The starting design was a 93-residue minibinder that lay with its third helix across a largely helical surface of its target, an ankyrin repeat domain-containing protein from Bacteroidota.

Target sequence: MHCLTDYDVKLLVALNESLKGNRKFTDIFMKDGYPELAALSAAIHSDTEALDWLLKNGYPEFAVLSNAIDNEPNAILWLKKYKLDFLSTFAAACRKEDAAIKWFAERDLRVFILLIRTIHDILLHQSWDSSDIHKRRRS

Starting binder sequence: MKFTPEEFGIDLSDFSEESQELIREFFKVLRKANQNEELIAELKELLEEAEEYAEKSDDDEAAAWLIAIFRAGIELAEIDHEMEERKGIKYEN

Backbone model:
């Protein structure tokens, strides 16, 4: 079972830059053998092809994580069923659940707190775009 | 996580001498910045110096890593500062 804790801090910093739109680090992932991090970054930005790639290429944990971040009930249940507690708590923290945010803060998991804040900003922008009829196409 | 280049997974020898000096200065300030907003402003000035250096650098990947590390460090210092303020509020009540 794959987990975000399996990656070196530098790769998690690179993931954060990719999530913020820095395509240089998306390219670095493809070059250095981390296509699953590039796909996770894209899936969090609602790229359905990236989500499908994760499912078909042996990263169902990351596909489900992306859906759990979006508050999909079956994804949240799936993470609990398979006892993926880190990913379940990470997704809850991205949704701003206070207990999950406190869990990371108490453990001083700084690079993950960085990622959580970046992903929450993505969710806010997605909520704003989907509520604006005139901007729906621009995603 | 301690605020050192090694804990960010960087090897200083991969950088030019100018970048190494900027990294050393940045991390010297970063280790203290979580307690002081004025030191966070110093980190942002160092990021501006790094961005100016990166525009002139012919090593595009090393420049990208330099900027990414400085951005991450600044945001982490801001996060740590926010957490210390929240702890203080809880203990006052």
């Amino acid at each position: 079972m794959h987990c975000l804790t399996d990656y070196d801090v530098k790769l998690l910093v690179a993931l954060n830059e990719s999530l913020k739109g820095n395509r240089k680090f998306t390219d670095i992932f493809m070059k250095d053998g981390y296509p699953e991090l590039a796909a996770l970054s894209a899936a969090i930005h609602s790229d359905t092809e990236a989500l499908d790639w994760l499912l078909k290429n042996g990263y169902p944990e990351f596909a489900v994580l992306s859906n759990a971040i979006d508050n999909e009930p079956n994804a949240i249940l799936w993470l609990k069923k398979y006892k993926l507690d880190f990913l379940s708590t990470f997704a809850a923290a991205c949704r701003k659940e206070d207990a999950a945010i406190k869990w990371f803060a108490e453990r001083d998991l700084r690079v993950f707190i960085l990622l959580i804040r970046t992903i929450h900003d993505i969710l806010l922008h997605q909520s704003w775009d989907s509520s604006d009829i005139h901007k729906r196409r621009r995603s | 996580m301690k605020f050192t280049p090694e804990e960010f997974g960087i090897d200083l020898s991969d950088f030019s001498e100018e970048s190494q000096e900027l990294i050393r200065e940045f991390f010297k300030v970063l280790r203290k910045a979580n307690q002081n907003e004025e030191l966070i402003a110093e980190l942002k000035e160092l990021l501006e110096e790094a961005e100016e250096y990166a525009e002139k650098s012919d090593d595009d990947e090393a420049a990208a890593w330099l900027i990414a590390i400085f951005r991450a460090g600044i945001e982490l210092a801001e996060i740590d500062h926010e957490m210390e303020e929240r702890k203080g509020i809880k203990y006052e009540n």

Toward one end of that helix, the binder's E61, A64, W65 and A68 covered a patch around target F25 and I28. In the middle, A72 faced target V13, and R71 paired with target E17. Farther along, L76 and I79 supplied nonpolar contact, while E75, D80 and E82 formed salt bridges with target K20, R110 and R117, respectively. All structures here were predicted, and all changes in binding were computed from them, not measured. Each variant was made from the current lead, the best design up to that point, and compared with it.

The first variant, F3Y+E82D, was predicted to leave binding about the same. In the binder's opening loop, tyrosine rested against target R110 as phenylalanine had. On the third helix, aspartate, one carbon shorter than glutamate, gave up the salt bridge with target R117. That bridge appeared dispensable, and neither swap was kept.

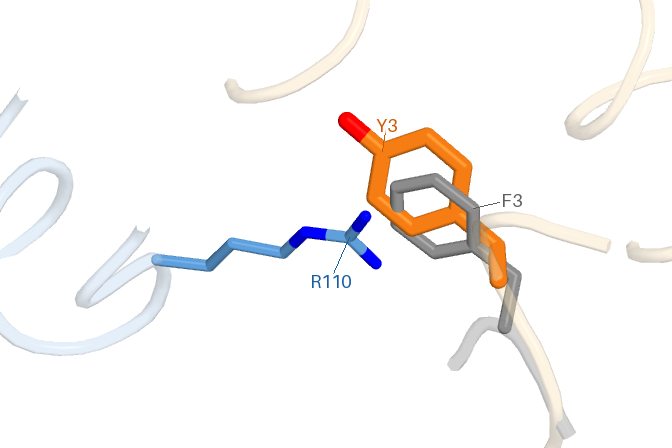
F3Y is shown beside target R110, with the old side chain gray, the new one orange and the target residue blue. These views use one predicted model apiece and draw its polar contacts as dashes; the text follows the consensus of the predictions, so the two can differ.

I79E, on the third helix, was predicted to be harmless. Isoleucine had lain against target I113 and R117; glutamate instead formed a salt bridge with R117, and binder M1 gained contact with target R110. The new interactions may have offset the lost nonpolar contact, and the starting design remained the current lead.

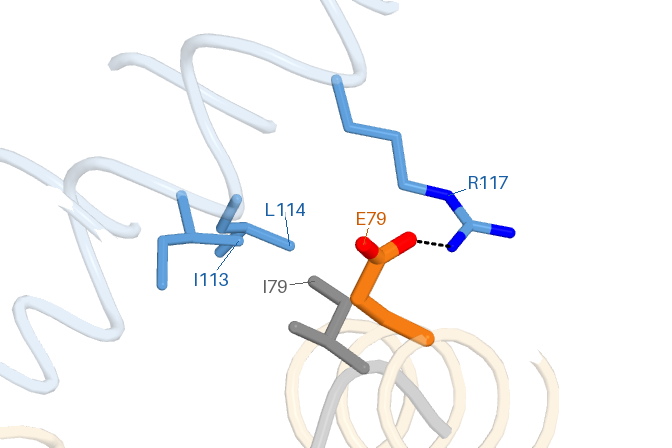
I79E is shown with target I113, L114 and R117.

With E61L, the binder was predicted to bind more weakly. Near the beginning of the third helix, glutamate had touched target I28 and formed a salt bridge with target K31. Leucine preserved only the I28 contact. Losing the charge pair may have mattered in this particular design, although the contacts did not establish the cause. The swap was dropped.

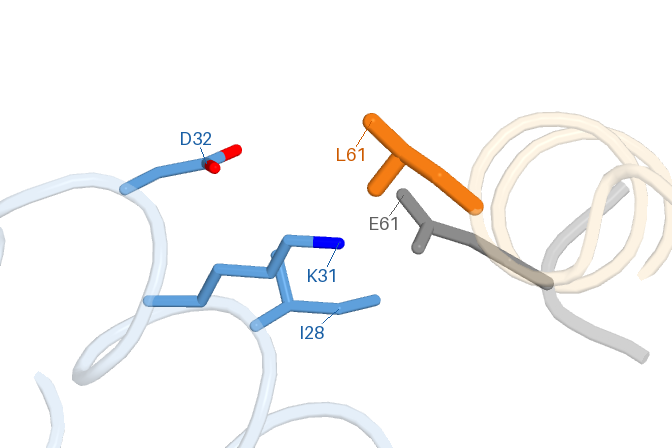
E61L appears alongside target I28, K31 and D32.

A72N was predicted to strengthen binding. Alanine, midway along the third helix, had reached only target V13. Asparagine kept that contact, extended to target L114 and hydrogen-bonded to target N16 and E17. Its amide can both donate and accept hydrogen bonds, which probably suited this mix of polar and nonpolar neighbors. Elsewhere, binder F8 gained contact with target V9 and a backbone hydrogen bond with target K10, while binder R71 lost its bridge to target E17. This variant became the current lead.

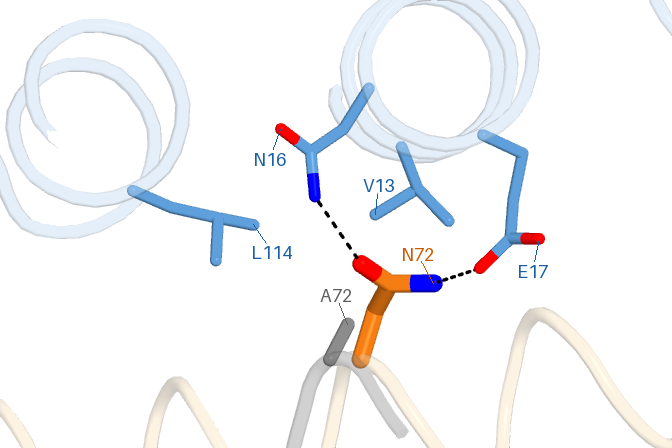
A72N is drawn among target V13, N16, E17 and L114.

I89S made no appreciable difference to predicted binding. Neither isoleucine nor the smaller, polar serine held a lasting contact with the target from this spot in the binder's tail, so there was apparently little to lose or gain. I89 stayed.

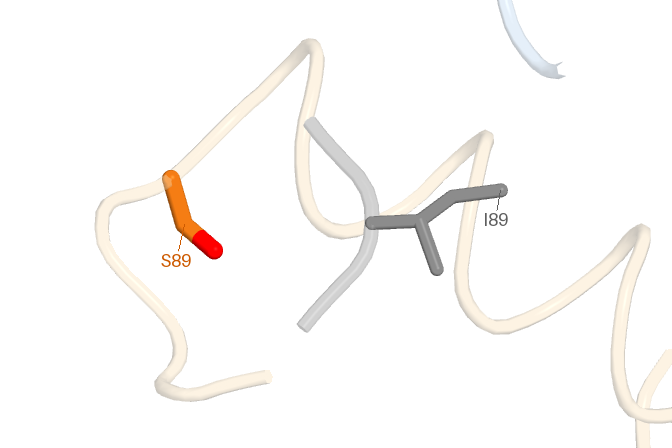
I89S is shown with the old binder laid onto the new pose and no target residue near enough to draw.

The swap E75M was predicted to be neutral. Methionine maintained this third-helix position's contact with target L114 but, being uncharged, could not keep the salt bridge to target K20. The bridge between binder R71 and target E17 returned, perhaps in compensation. The current lead was unchanged.

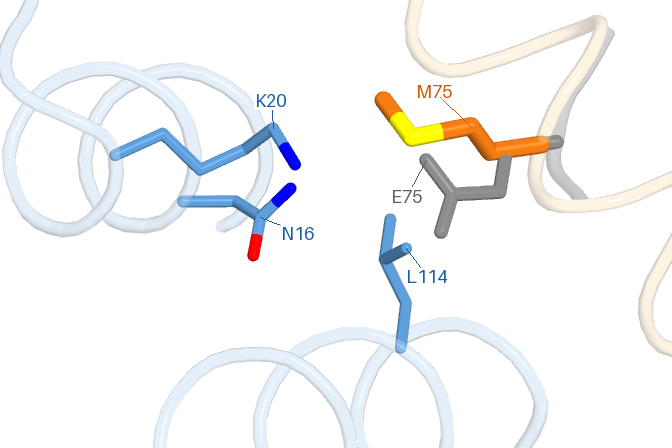
E75M is shown with target N16, K20 and L114.

M1V+E75Y was predicted to bind about as tightly as the current lead. At the binder's amino terminus, methionine had grazed target V9 and R110, and valine grazed only R110. Tyrosine at 75 lay against target K20 and L114, replacing the salt bridge with surface contact, and binder R71 again paired with target E17. Neither swap was carried forward.

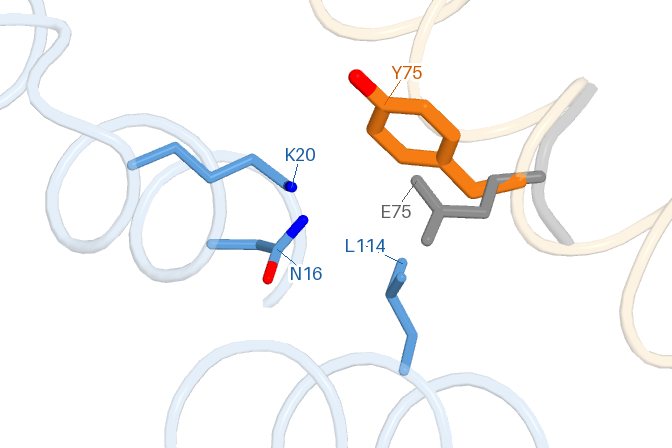
E75Y appears beside target N16, K20 and L114.

N72I was predicted to weaken binding greatly. Isoleucine still touched target V13 and L114, but its hydrocarbon side chain could not hydrogen-bond to target N16 and E17. Binder F8 also lost its hold on target V9 and K10, and binder D80 lost a packing contact with target R110, although binder W65 gained one with target V13. Because isoleucine and asparagine are similar in size, the comparison suggested that polar chemistry mattered more here than filling space. N72 was retained.

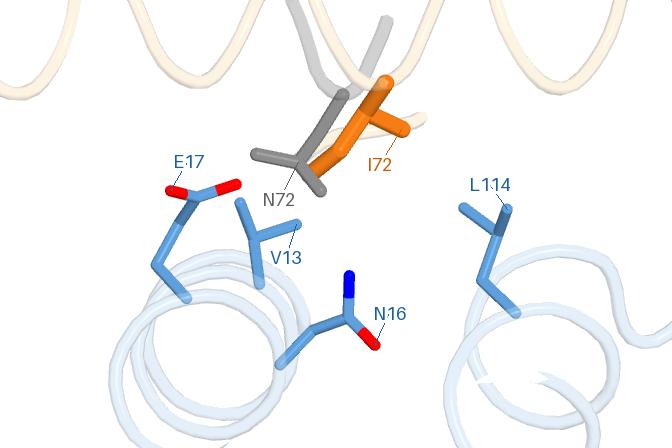
N72I is drawn among target V13, N16, E17 and L114.

Together, E75W+Y91A were predicted to be harmless. Tryptophan leaned on target K20 and L114 without glutamate's salt bridge, and binder F8 picked up contact with target V13. Position 91, in the binder's tail, had no settled partner before or after. The swaps were not kept, but position 75 had now tolerated charged, flexible nonpolar and aromatic side chains, all reaching target L114.

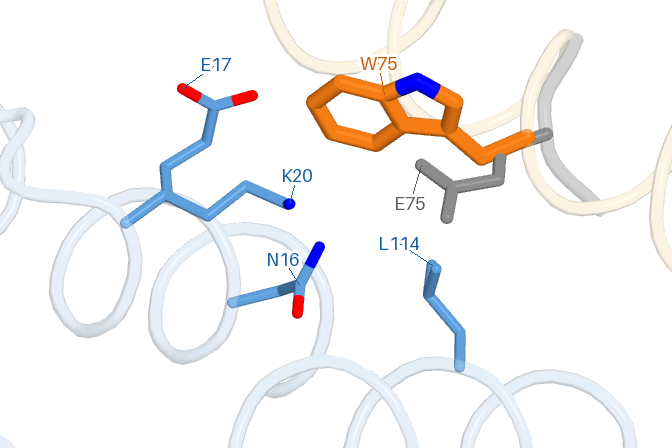
E75W is shown with target N16, E17, K20 and L114.

The variant F8W+E61R was predicted to bind more tightly. In the opening loop, tryptophan preserved the contact with target V9 and the backbone hydrogen bond with target K10, while its larger ring also reached target V13. At 61, glutamate had touched target I28 and paired with target K31, but had sat near the like charge of target D32. Arginine exchanged those contacts for a salt bridge with D32. Broader nonpolar coverage, better charge matching or both could have been responsible. Both swaps entered the current lead.

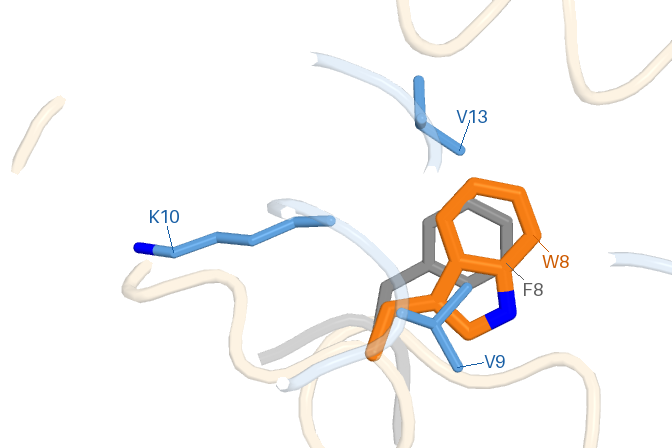
F8W appears beside target V9, K10 and V13.

F3Q+R61W left predicted binding essentially unchanged. Glutamine at 3 lost the contact with target R110, and binder I79 lost its contact with target R117. Tryptophan at 61 gave up the bridge to target D32 but spread across target K24, D27, I28 and K31. That broad footprint may have balanced the losses, and the current lead stood.

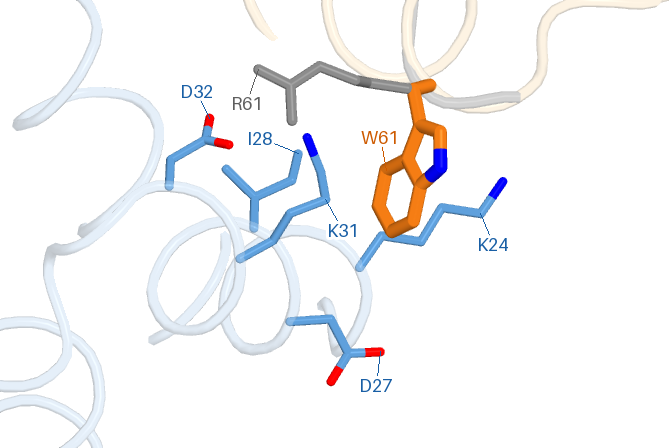
R61W is drawn with target K24, D27, I28, K31 and D32.

R61I was predicted to be harmless. Isoleucine touched target I28 in place of the bridge to target D32, and binder F3 slipped away from target R110. R61 was kept, though its bridge seemed unnecessary. Leucine had made the same I28 contact yet fared worse, against glutamate in an earlier design; the contacts did not fully explain the difference.

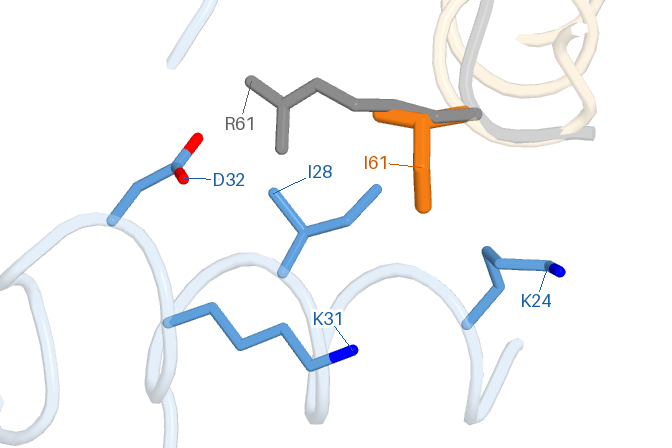
R61I is shown near target K24, I28, K31 and D32.

A68L was predicted to be harmful. From the third helix, alanine had fitted against target E17 and F25, and leucine added target V13 and A14. Binder D80 also moved clear of the like charge on target D108, so the contacts alone looked favorable. A plausible inference was that the helix sat too close to the target here to accommodate a bulky side chain without strain. A68 stayed.

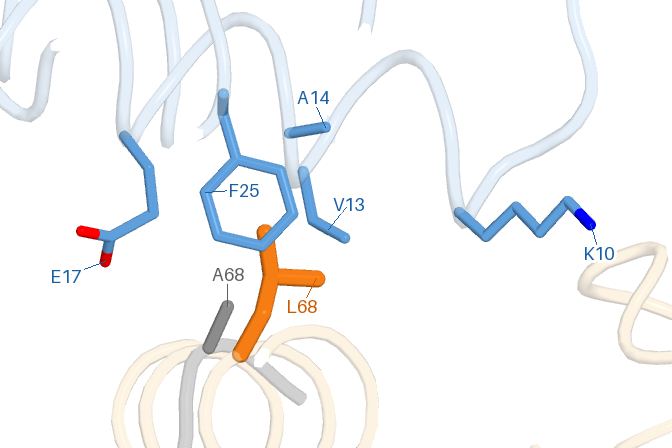
A68L appears among target K10, V13, A14, E17 and F25.

For R31Q, the prediction was no real change in binding. This position lay on the binder's first helix, and neither side chain engaged the target consistently. Binder M83 gained contact with target R110 and I113 while binder F3 lost contact with R110, shifts with no evident link to the swap. It was not adopted.

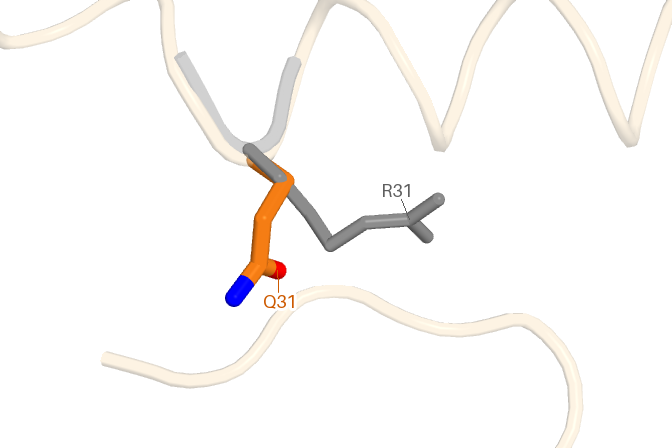
R31Q is shown with no target residue close enough to draw.

F3Q+R61Q was predicted to neither strengthen nor weaken binding. Glutamine at 3 only brushed target R110, where phenylalanine had rested. Glutamine at 61 replaced the salt bridge with hydrogen bonds to target K31 and D32 and touched target I28. A neutral amide can partner either charge, which may have made it an adequate substitute. The current lead kept F3 and R61.

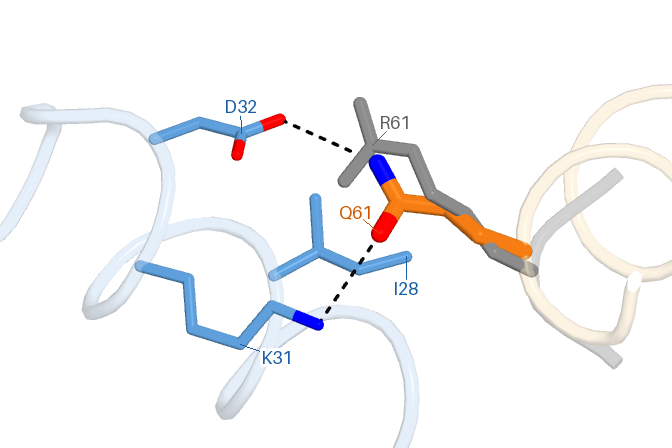
R61Q is drawn beside target I28, K31 and D32.

D60E had little effect on predicted binding and was not retained. Aspartate, early in the third helix, had formed a salt bridge with target K24, whereas the longer glutamate found no stable partner. Salt bridges at the edge of an interface often contribute little because water competes for both charges, and that may have applied here.

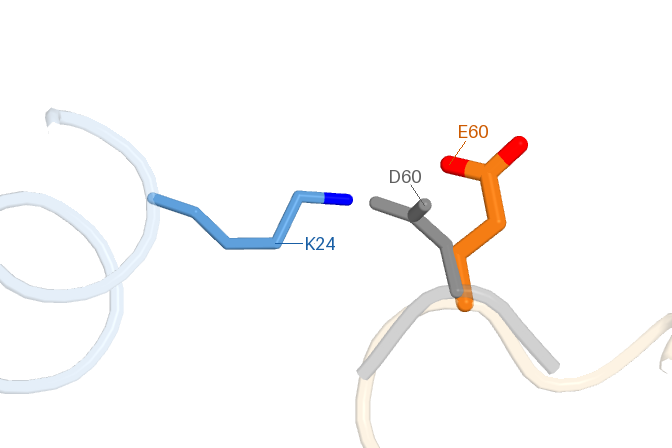
D60E is shown with target K24.

K87Y was predicted to be helpful. Lysine, at the far end of the third helix, had made no sustained contact. Tyrosine lay against target D98, K102 and A105 and hydrogen-bonded to D98. Its rigid ring and hydroxyl probably suited this partly polar surface, extending the interface. Elsewhere, binder M1 reached target V111, binder M83 met target I113, binder E75 gained a bridge to target R117, and binder D80 no longer sat close to target D108. This variant became the current lead.

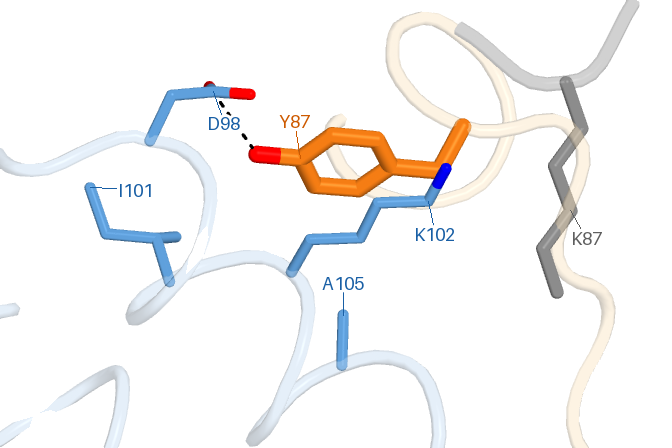
K87Y is shown with target D98, I101, K102 and A105, with the old binder laid onto the new pose.

W8E+Y87E was predicted to bind far more weakly. Glutamate at 8 kept the contact with target V9 and the backbone bond to target K10 but no longer reached target V13. Glutamate at 87 lost all of tyrosine's contacts, possibly repelled by target D98. Binder M1 also lost backbone hydrogen bonds to target D108 and R110, and binder I10 parted from target K10. Replacing aromatic rings with acids probably loosened the interface, but the damage could not be divided between the swaps. Both were discarded.

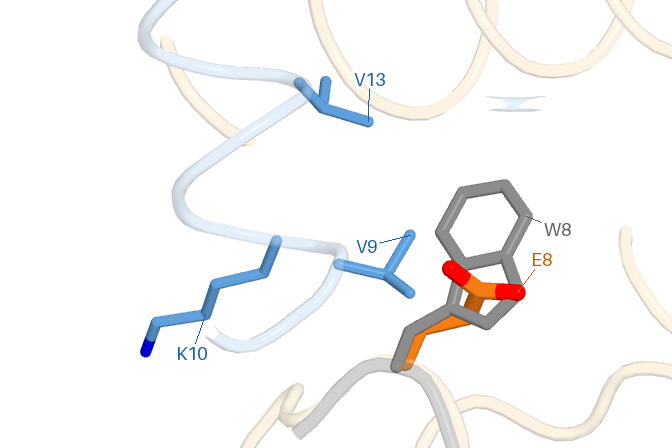
W8E appears beside target V9, K10 and V13.

The best design overall carried F8W+E61R+A72N+K87Y and was predicted to bind far more tightly than the start, with a confidently modelled interface.

Final binder sequence: MKFTPEEWGIDLSDFSEESQELIREFFKVLRKANQNEELIAELKELLEEAEEYAEKSDDDRAAAWLIAIFRNGIELAEIDHEMEERYGIKYEN

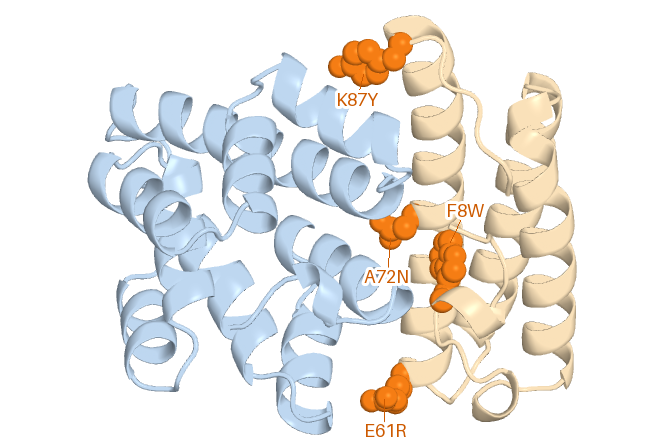
The whole final complex is shown with the target pale blue, the binder pale orange and the side chains that differ from the start as orange spheres.

For this target, the predictions favored a long helix supported by the binder's opening loop. The clearest preferences were asparagine at binder position 72, hydrogen-bonding to target N16 and E17, and tyrosine at 87, reaching target D98, K102 and A105. Small alanine was preferred to leucine at 68. Tryptophan at 8, over target V9 and V13, belonged to the favored combination, though it was never tested alone. Binder A64, W65, L76 and D80 also lined the interface, but were never varied.

The predictions were more permissive at binder positions 3, 60, 75, 79 and 82. Position 61 accepted arginine, tryptophan, isoleucine or glutamine in later designs, despite leucine's poor showing in the starting one. The changes to avoid were a nonpolar replacement for N72, added bulk at 68, and acids in place of both W8 and Y87. Matching each side chain's size and hydrogen bonding to its neighbors appeared to matter more to predicted binding than preserving every salt bridge.